Student: The target is CcmA, a protein involved in cell shape determination in Leptospiraceae. How does the starting minibinder sit on it?

Target sequence: MAAKESRRRGEATVFASGSAFKGNLQFARPLKIQGKYEGEIKGTDALEIGPQAKIQAHIEATHVVVFGHVTGNVVATEKVELRQGATLIGNIRAPKLEIDDGVIFEGQCEMKQNAQLEKAS

Starting binder: MEKILLEKVKINGREADVYLIKYEDGEKEVRIQFSPEQKIEFDIDDKGNLYPYSVAPSDLPEVDLEDIKKIVKANEKLIFIQ

A model of the two together, with the target as the first chain:
Amino acid sequence: MAAKESRRRGEATVFASGSAFKGNLQFARPLKIQGKYEGEIKGTDALEIGPQAKIQAHIEATHVVVFGHVTGNVVATEKVELRQGATLIGNIRAPKLEIDDGVIFEGQCEMKQNAQLEKAS
Amino acid sequence: MEKILLEKVKINGREADVYLIKYEDGEKEVRIQFSPEQKIEFDIDDKGNLYPYSVAPSDLPEVDLEDIKKIVKANEKLIFIQ
């Protein structure tokens, strides 16, 4: 099989809805998780959690977009989006947070850009 | 291209083969093969970190990434110092 070219085409990595993983995951490309994950997810790119996904993990990414269910803390260096249908149980730390109508969010949010905290630039 | 069987394993009750694949350009892949159609493919960096980039669809068993990392660690001479 010509695996080299398929590796080179690398789009976002997708964990399909039937998948289940656990452990400490690192990623450096856009990642979409549509299945189950437990543990830690730490990366340097965007993370999308699909509508059927069930995540029990501490999450670190640049952007986190949630459509499914997350239990755990989320740290984003740029933005967190909780889209319609999402459930997040845990704390969020991010400079920007967007929450759609009907989202279930239980926890605290710390927004470092609480505008006034950036000192003398 | 070289395809090297590192280990035969059982993951959550399913038999699988763990391969190291070395491409002519020096790139390396770790592959967990459950069947001809069901596999998980990882890029691997020079520090041994695994970056999944392809997951075959459907009915895969639960995969503990720490178990995969142990297999990589046990075979690091084949992976990095060839």

Tutor: None of these binders has been made or tested, so every structure and binding effect is a prediction. In the binder's fifth strand, Tyr51 and Pro52 lie against target Thr13, Phe15 and Leu25 through Ala28. Binder Val63, in a loop, and Leu65, in the following helix, make backbone hydrogen bonds with the target and join binder Ile40 around target Phe21. Acidic binder residues pair with target Arg7, Arg8 and Arg29.

Student: Taking that as the baseline, what does p.Val55Ile/p.Glu62Phe/p.Leu65Ile do to the binder?

Tutor: It scores about level, so the baseline stays. Ile55 reaches target Phe15 and Phe21, Phe62 removes a negative charge near target Glu38 and adds packing, and Ile65 keeps leucine's contacts. These plausible improvements bring no net predicted gain, which the contacts leave unexplained.

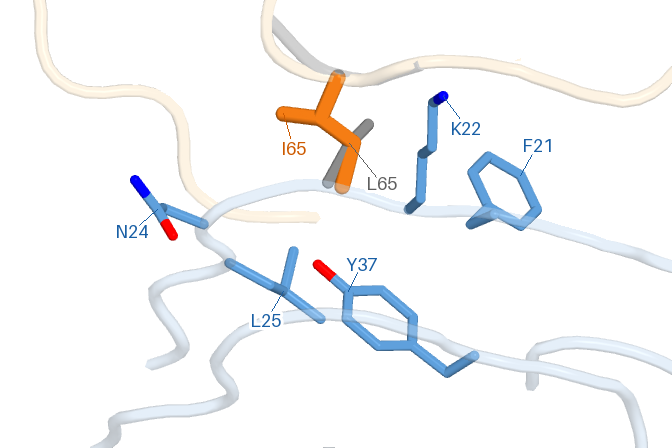
Binder p.Leu65Ile beside target Phe21, Leu25 and Tyr37, with the old side chain gray, the new one orange and target residues blue. Here and below, any dashes link polar atoms that lie close in one sampled model; the text follows the consensus of the predictions, so the two can differ.

Student: What about p.Asn49Tyr/p.Leu50Lys/p.Val55Ser?

Tutor: That is a predicted loss, with no reliable placement on the target. All three positions are in the fifth strand and only grazed target Gln26 or Val14. Making two hydrophobic side chains polar might unsettle that strand, but this is an inference.

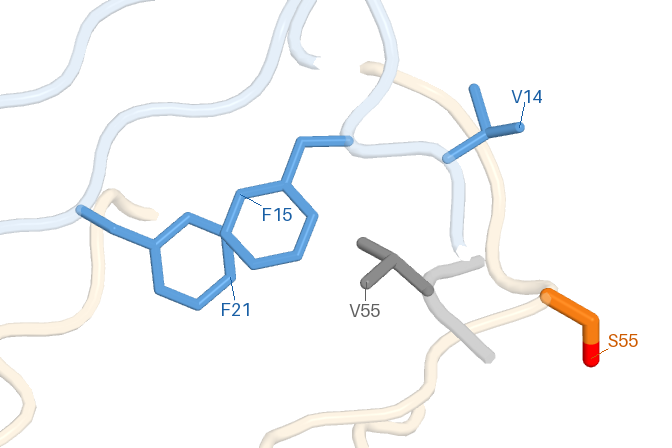
Binder p.Val55Ser near target Val14, Phe15 and Phe21, with the variant laid onto the earlier design's pose.

Student: And p.Asp25Leu/p.Glu27Val/p.Leu65Phe?

Tutor: The prediction is essentially unchanged. Binder positions 25 and 27 give up their salt bridges to target Arg7 and Arg8, while Phe65 keeps leucine's contacts and also reaches target Phe15. Either the effects cancel or neither matters much.

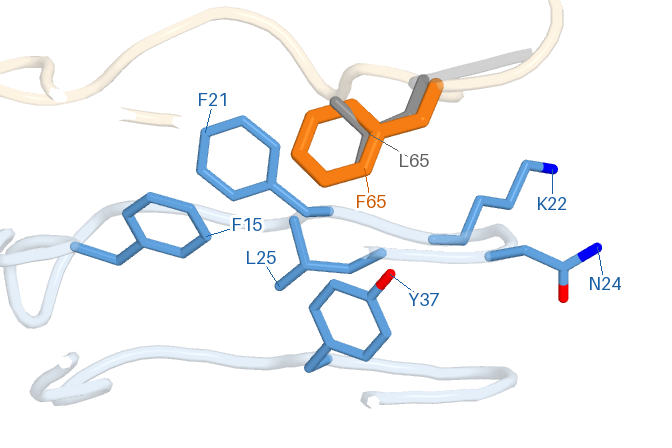
Binder p.Leu65Phe among target Phe15, Phe21, Leu25 and Tyr37.

Student: How does p.Pro52Tyr/p.Val63Gly fare?

Tutor: It scores far below the baseline, and its pose is uncertain. Pro52 sat against target Thr13, Phe15 and Leu25, and Val63 against target Phe21. Tyrosine may be too bulky, while glycine removes the side chain and loosens the backbone; either could be responsible.

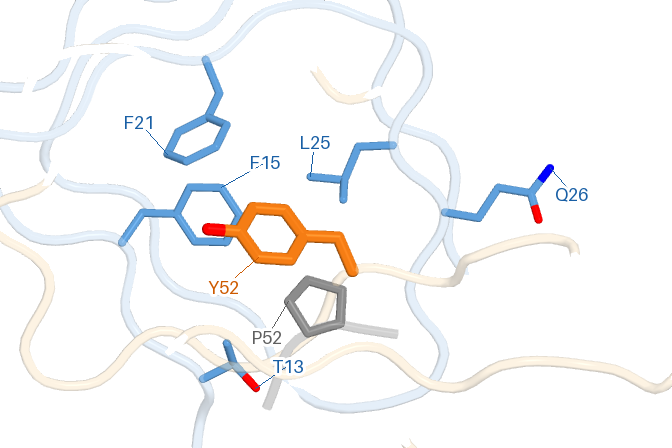
Binder p.Pro52Tyr with target Thr13, Phe15 and Leu25.

Student: What happens with p.Tyr23His/p.Tyr51Lys?

Tutor: It comes out behind in the prediction, without a dependable pose. Tyr23, in the second strand, rested against target Lys4 and Arg7, and Tyr51 covered target Gln26, Phe27 and Ala28. A smaller histidine and a flexible, charged lysine may be poor substitutes for those broad rings.

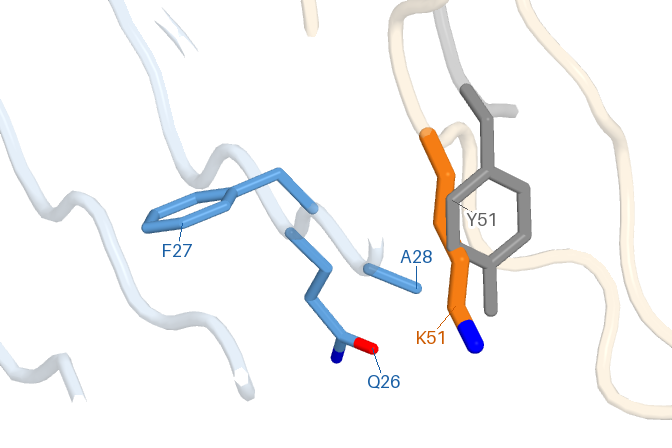
Binder p.Tyr51Lys beside target Gln26, Phe27 and Ala28.

Student: And p.Glu29Leu/p.Leu65Arg?

Tutor: The result is a predicted loss, and the binder cannot be placed with confidence. Leucine cannot make the salt bridge that Glu29, in the third strand, had with target Arg7. Arginine brings charge where Leu65 met target Phe21, Leu25 and Tyr37, probably an unwelcome setting for it.

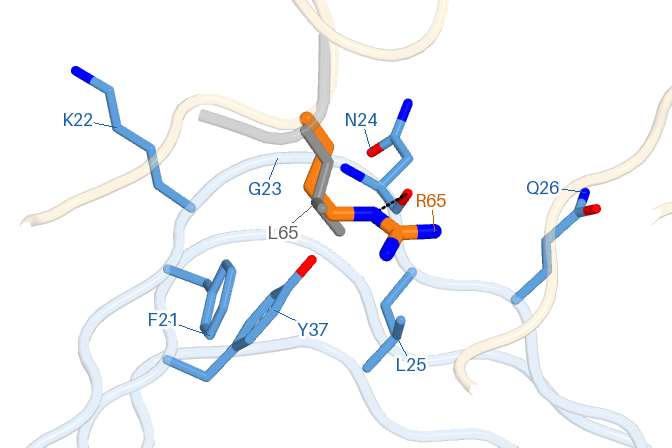
Binder p.Leu65Arg near target Phe21, Leu25 and Tyr37.

Student: What does p.Lys28Asp/p.Leu50Arg/p.Leu65Val give?

Tutor: A large predicted loss, with no trustworthy pose. Lys28 had no lasting target contact and Leu50 only brushed target Gln26, so new charges there may act through the binder's fold. Valine may also be too short to fill Leu65's place against target Phe21, Leu25 and Tyr37.

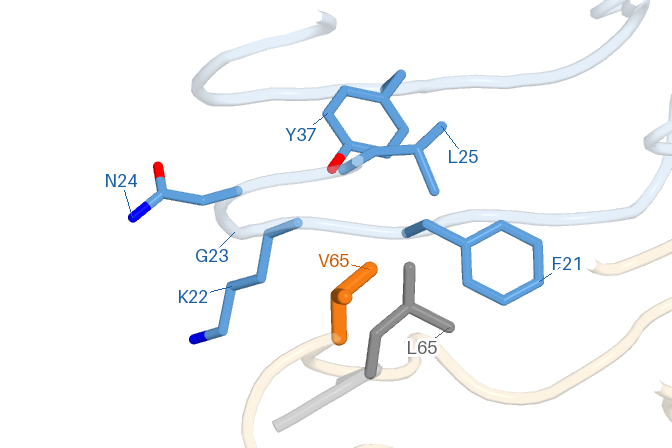
Binder p.Leu65Val with target Phe21, Leu25 and Tyr37.

Student: How about p.Tyr51Ile/p.Asp64Phe/p.Leu65Ile?

Tutor: This variant scores below the baseline and finds no convincing placement. Ile65 appeared earlier in a level variant, so suspicion falls more on the other replacements. One removes the ring lying over target Gln26 to Ala28; the other removes an acidic side chain resting against target Lys22.

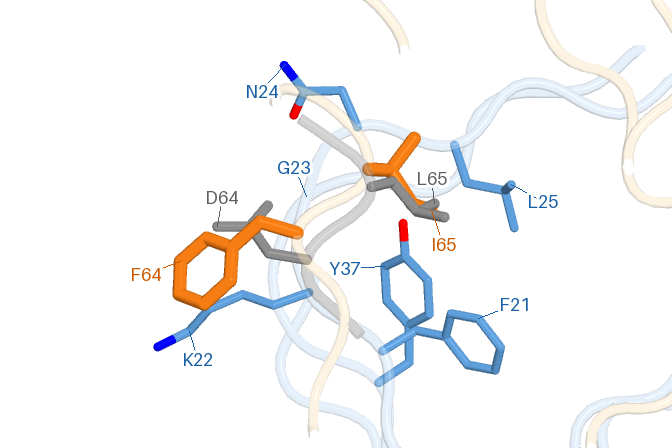
Binder p.Asp64Phe/p.Leu65Ile near target Phe21, Lys22, Leu25 and Tyr37.

Student: And p.Ile40Val/p.Val63Ile?

Tutor: That is a large predicted gain, and it becomes the baseline. Val40, in the fourth strand, and Ile63 both still touch target Phe21, and Ile63 keeps the backbone hydrogen bonds to target Ala20 and Lys22. Binder Phe42 now meets target Phe21 too, Pro52 reaches target Leu31, and Glu66 touches target Gly23. Shifting a methyl group's worth of bulk may improve the fit around the ring, though neither replacement can be credited alone.

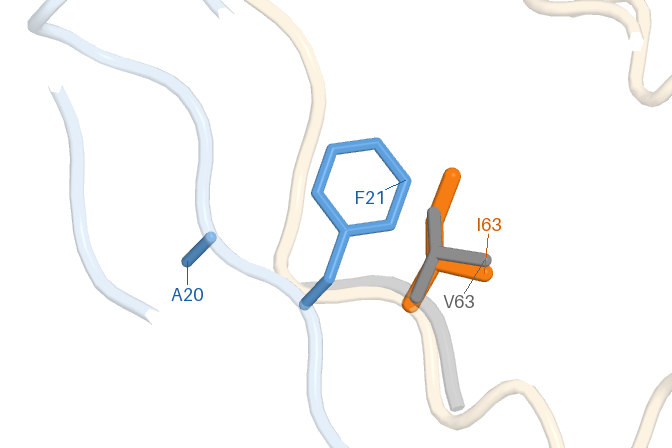
Binder p.Val63Ile beside target Ala20 and Phe21.

Student: With Val40 and Ile63 carried forward, what does p.Ser58Val/p.Glu62Ile do?

Tutor: It comes out far behind in the prediction. Loop position 58 still only skims the target. Ile62 adds contact with target Phe21 but gives up glutamate's salt bridge to target Lys22, and binder Phe42 and Glu66 lose contacts. The bridge may matter, though an earlier variant with Phe62 scored level, so its role is uncertain.

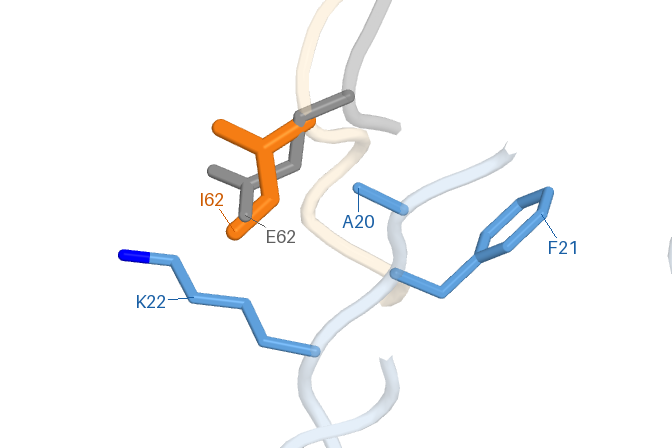
Binder p.Glu62Ile with target Ala20, Phe21 and Lys22.

Student: What about p.Tyr23Met/p.Ala56Lys?

Tutor: The predicted loss is large. Tyr23 only grazed target Ala3 in this baseline, but loop residue Ala56 made backbone hydrogen bonds with target Val14 and Ala16 and nestled against target Phe15 and Phe21. Neither new residue holds a contact. A long, charged lysine may not fit that spot.

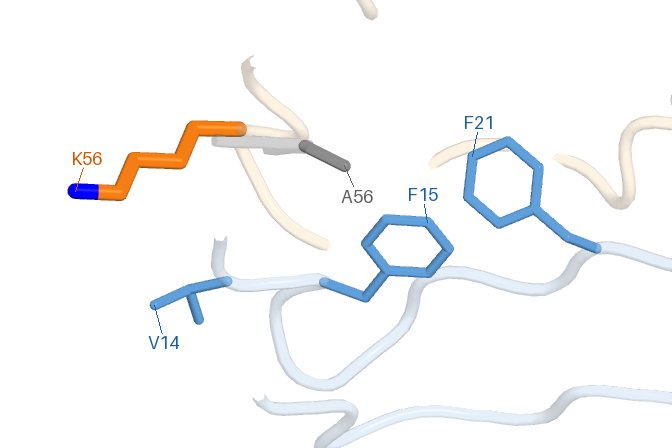
Binder p.Ala56Lys near target Val14, Phe15 and Phe21.

Student: And p.Pro52Gln/p.Glu62His/p.Asp64Thr?

Tutor: It scores far below the baseline, with no reliable pose. Polar glutamine replaces a proline that met target Thr13, Phe15, Leu25, Phe27 and Leu31, a mostly hydrophobic group. Both acidic residues beside target Lys22 go as well, so the cause cannot be separated out.

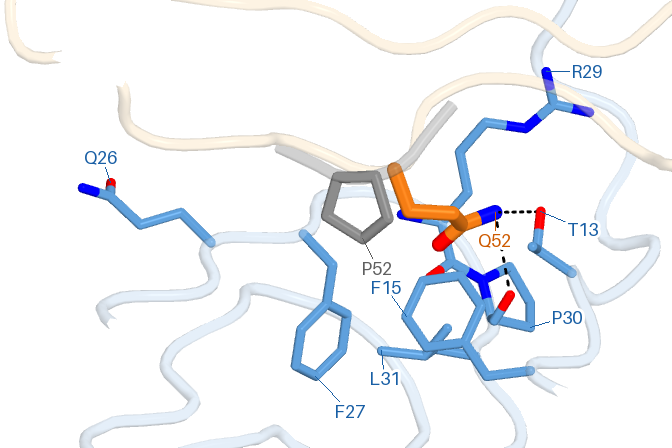
Binder p.Pro52Gln among target Thr13, Phe15, Phe27 and Leu31.

Student: How does p.Pro52Gly/p.Lys69Tyr turn out?

Tutor: It is a large predicted loss, and the placement is doubtful. Glycine offers neither proline's rigidity nor its surface for the target's hydrophobic patch. In the helix, Lys69 had hydrogen-bonded to the backbone of target Asn24, which a stiffer tyrosine may be unable to do.

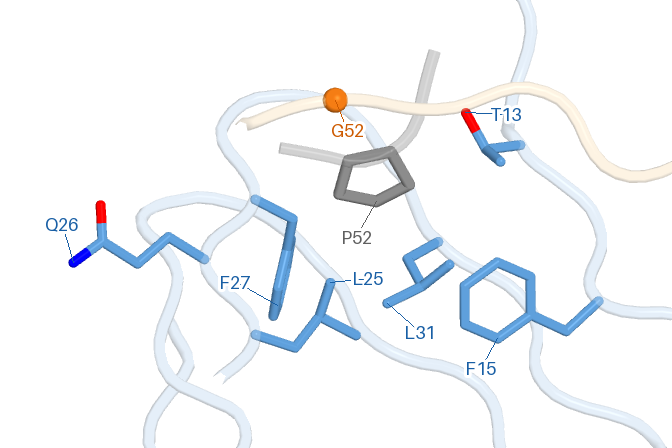
Binder p.Pro52Gly with target Phe15, Leu25, Phe27 and Leu31.

Student: What of p.Asp25Ser/p.Glu29Asp/p.Pro61Gln?

Tutor: The variant falls far behind in the prediction. Ser25 makes no lasting contact, Asp29 gains a salt bridge to target Arg7, and Gln61 hydrogen-bonds to the backbone of target Gly18. The surrounding loop gains backbone bonds too, but binder Phe42 leaves target Phe21 and Pro52 leaves target Leu31. Removing proline may reshape the loop; here, extra polar contacts do not ensure a predicted gain.

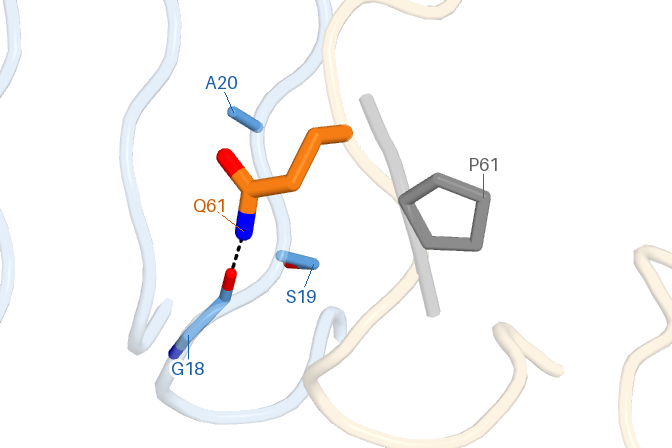
Binder p.Pro61Gln beside target Gly18, Ser19 and Ala20.

Student: And p.Asp25Ile/p.Ala56Gly?

Tutor: This scores far below the baseline. Position 25 remains without a steady partner. Gly56 merely brushes target Ala16, losing alanine's backbone bonds and packing, and binder Pro52 slips away from target Thr13 and Leu31. Glycine's flexibility might disturb the neighbouring strand.

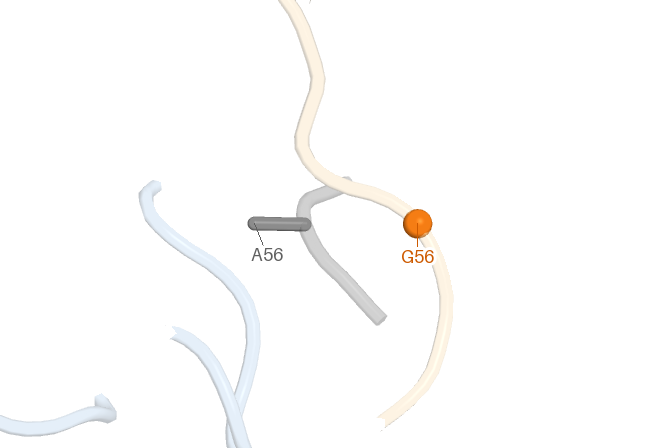
Binder p.Ala56Gly, with the old binder laid onto the new pose and no target residue close enough to be drawn.

Student: What does p.Ala56Ser/p.Ser58Gly/p.Ile81Leu do?

Tutor: It comes out ahead in the prediction and becomes the baseline. Ser56 gives up alanine's contacts, Gly58 only skims target Gly18 and Ser19, and Leu81, in the helix, has no steady partner. Elsewhere, binder Tyr53 gains hydrogen bonds with target Glu5 and Arg7, and Leu60 a backbone bond with target Gly18, while Phe42 and Glu66 lose some packing. The benefit may be indirect and cannot be assigned to one replacement. Losing Ala56's contacts therefore cannot by itself explain the lysine and glycine variants.

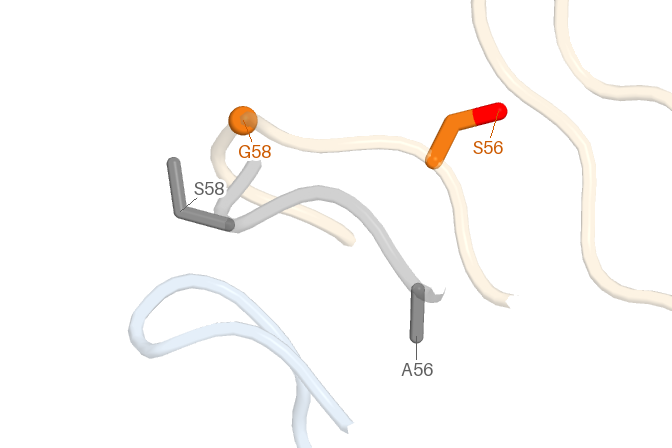
Binder p.Ala56Ser/p.Ser58Gly, with the old binder laid onto the new pose and no target residue close enough to be drawn.

Student: Keeping those three as well, how does p.Glu27Leu/p.Pro52Leu fare?

Tutor: It brings a large predicted loss. Leu27 trades a salt bridge with target Lys4 for packing against target Arg8, and binder Glu29 and Asp43 also lose their bridges to that lysine. Leu52 keeps target Phe15 and Leu25 and gains a backbone bond to target Gln26, but loses target Thr13, Phe27 and Leu31. Hydrophobicity alone seems not to reproduce proline's fit.

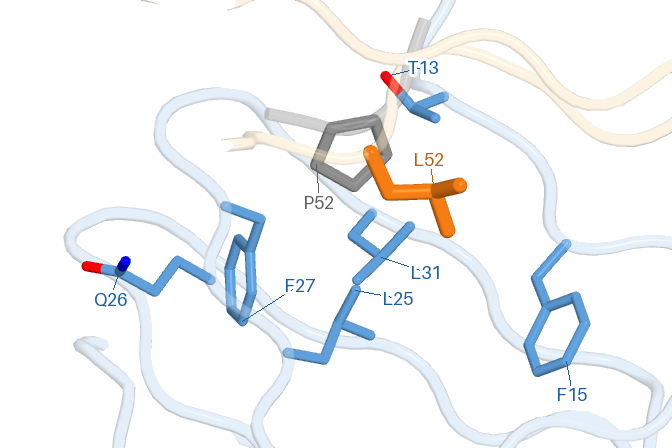
Binder p.Pro52Leu among target Thr13, Phe15, Leu25, Phe27 and Leu31.

Student: And p.Ser54Thr/p.Ile63Leu?

Tutor: That scores below the baseline. Thr54 loses serine's faint contact with target Arg7 and Thr13. Leu63 keeps isoleucine's contacts, yet binder Pro52 no longer rests on target Thr13 and Leu31, nor Glu62 on target Phe21. Altered branching at either position may shift how the binder sits.

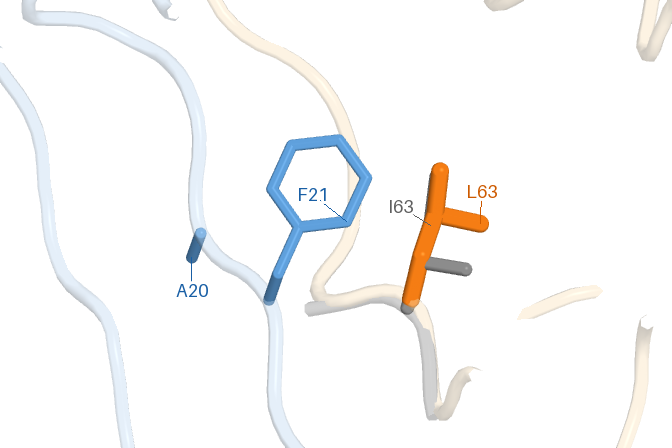
Binder p.Ile63Leu beside target Ala20 and Phe21.

Student: What about p.Asp17Asn/p.Asp59Leu/p.Leu78Glu?

Tutor: It lands behind in the prediction. Positions 17 and 78 have no steady target contact before or after, and position 59 only grazes target Gly18. Binder Glu27 gains a salt bridge to target Arg7, while Glu29 and Asp43 lose theirs to target Lys4 and Pro52 leaves target Leu31. The replaced residues' own contacts do not explain the result.

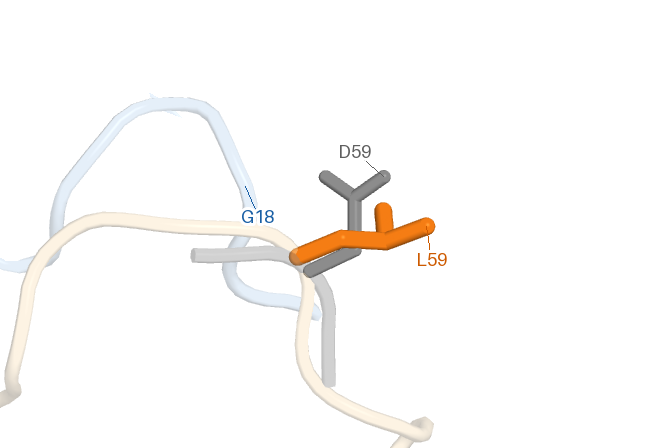
Binder p.Asp59Leu near target Gly18.

Student: Which design is best overall?

Tutor: The one carrying p.Ile40Val/p.Ala56Ser/p.Ser58Gly/p.Val63Ile/p.Ile81Leu. It scores far above the start, and its interface is predicted with confidence.

Final binder: MEKILLEKVKINGREADVYLIKYEDGEKEVRIQFSPEQKVEFDIDDKGNLYPYSVSPGDLPEIDLEDIKKIVKANEKLIFLQ

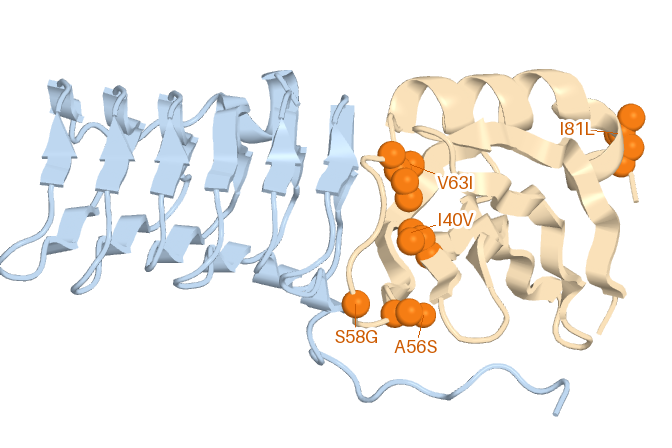
The whole final complex, with the target pale blue, the binder pale orange and side chains that differ from the start as orange spheres.

Student: So what does this target want from a binder?

Tutor: The predictions favor closely fitted hydrophobic side chains around target Phe21: binder Val40 with Ile63, supported by Val55 and Leu65. Isoleucine and phenylalanine at 65 each appear in a level variant, whereas arginine and valine appear only in predicted losses. Binder positions 63 and 65 also supply backbone hydrogen bonds to target Ala20 and Lys22.

They favor compact, rigid Pro52 against target Thr13, Phe15, Leu25, Phe27 and Leu31, with aromatic Tyr51 over target Gln26 to Ala28. Every variant replacing either scores below its baseline, although each carries other replacements too.

Around that core, the best design places acidic binder residues near target Lys4 and Lys22, and binder Glu66 and Lys69 bond to the backbone of target Asn24. The salt bridges near the target's N-terminus change partners readily, so they are a less certain guide. The predictions argue against charge in the hydrophobic patches, lysine or glycine at binder position 56, and adding polar contacts at the expense of the core's fit.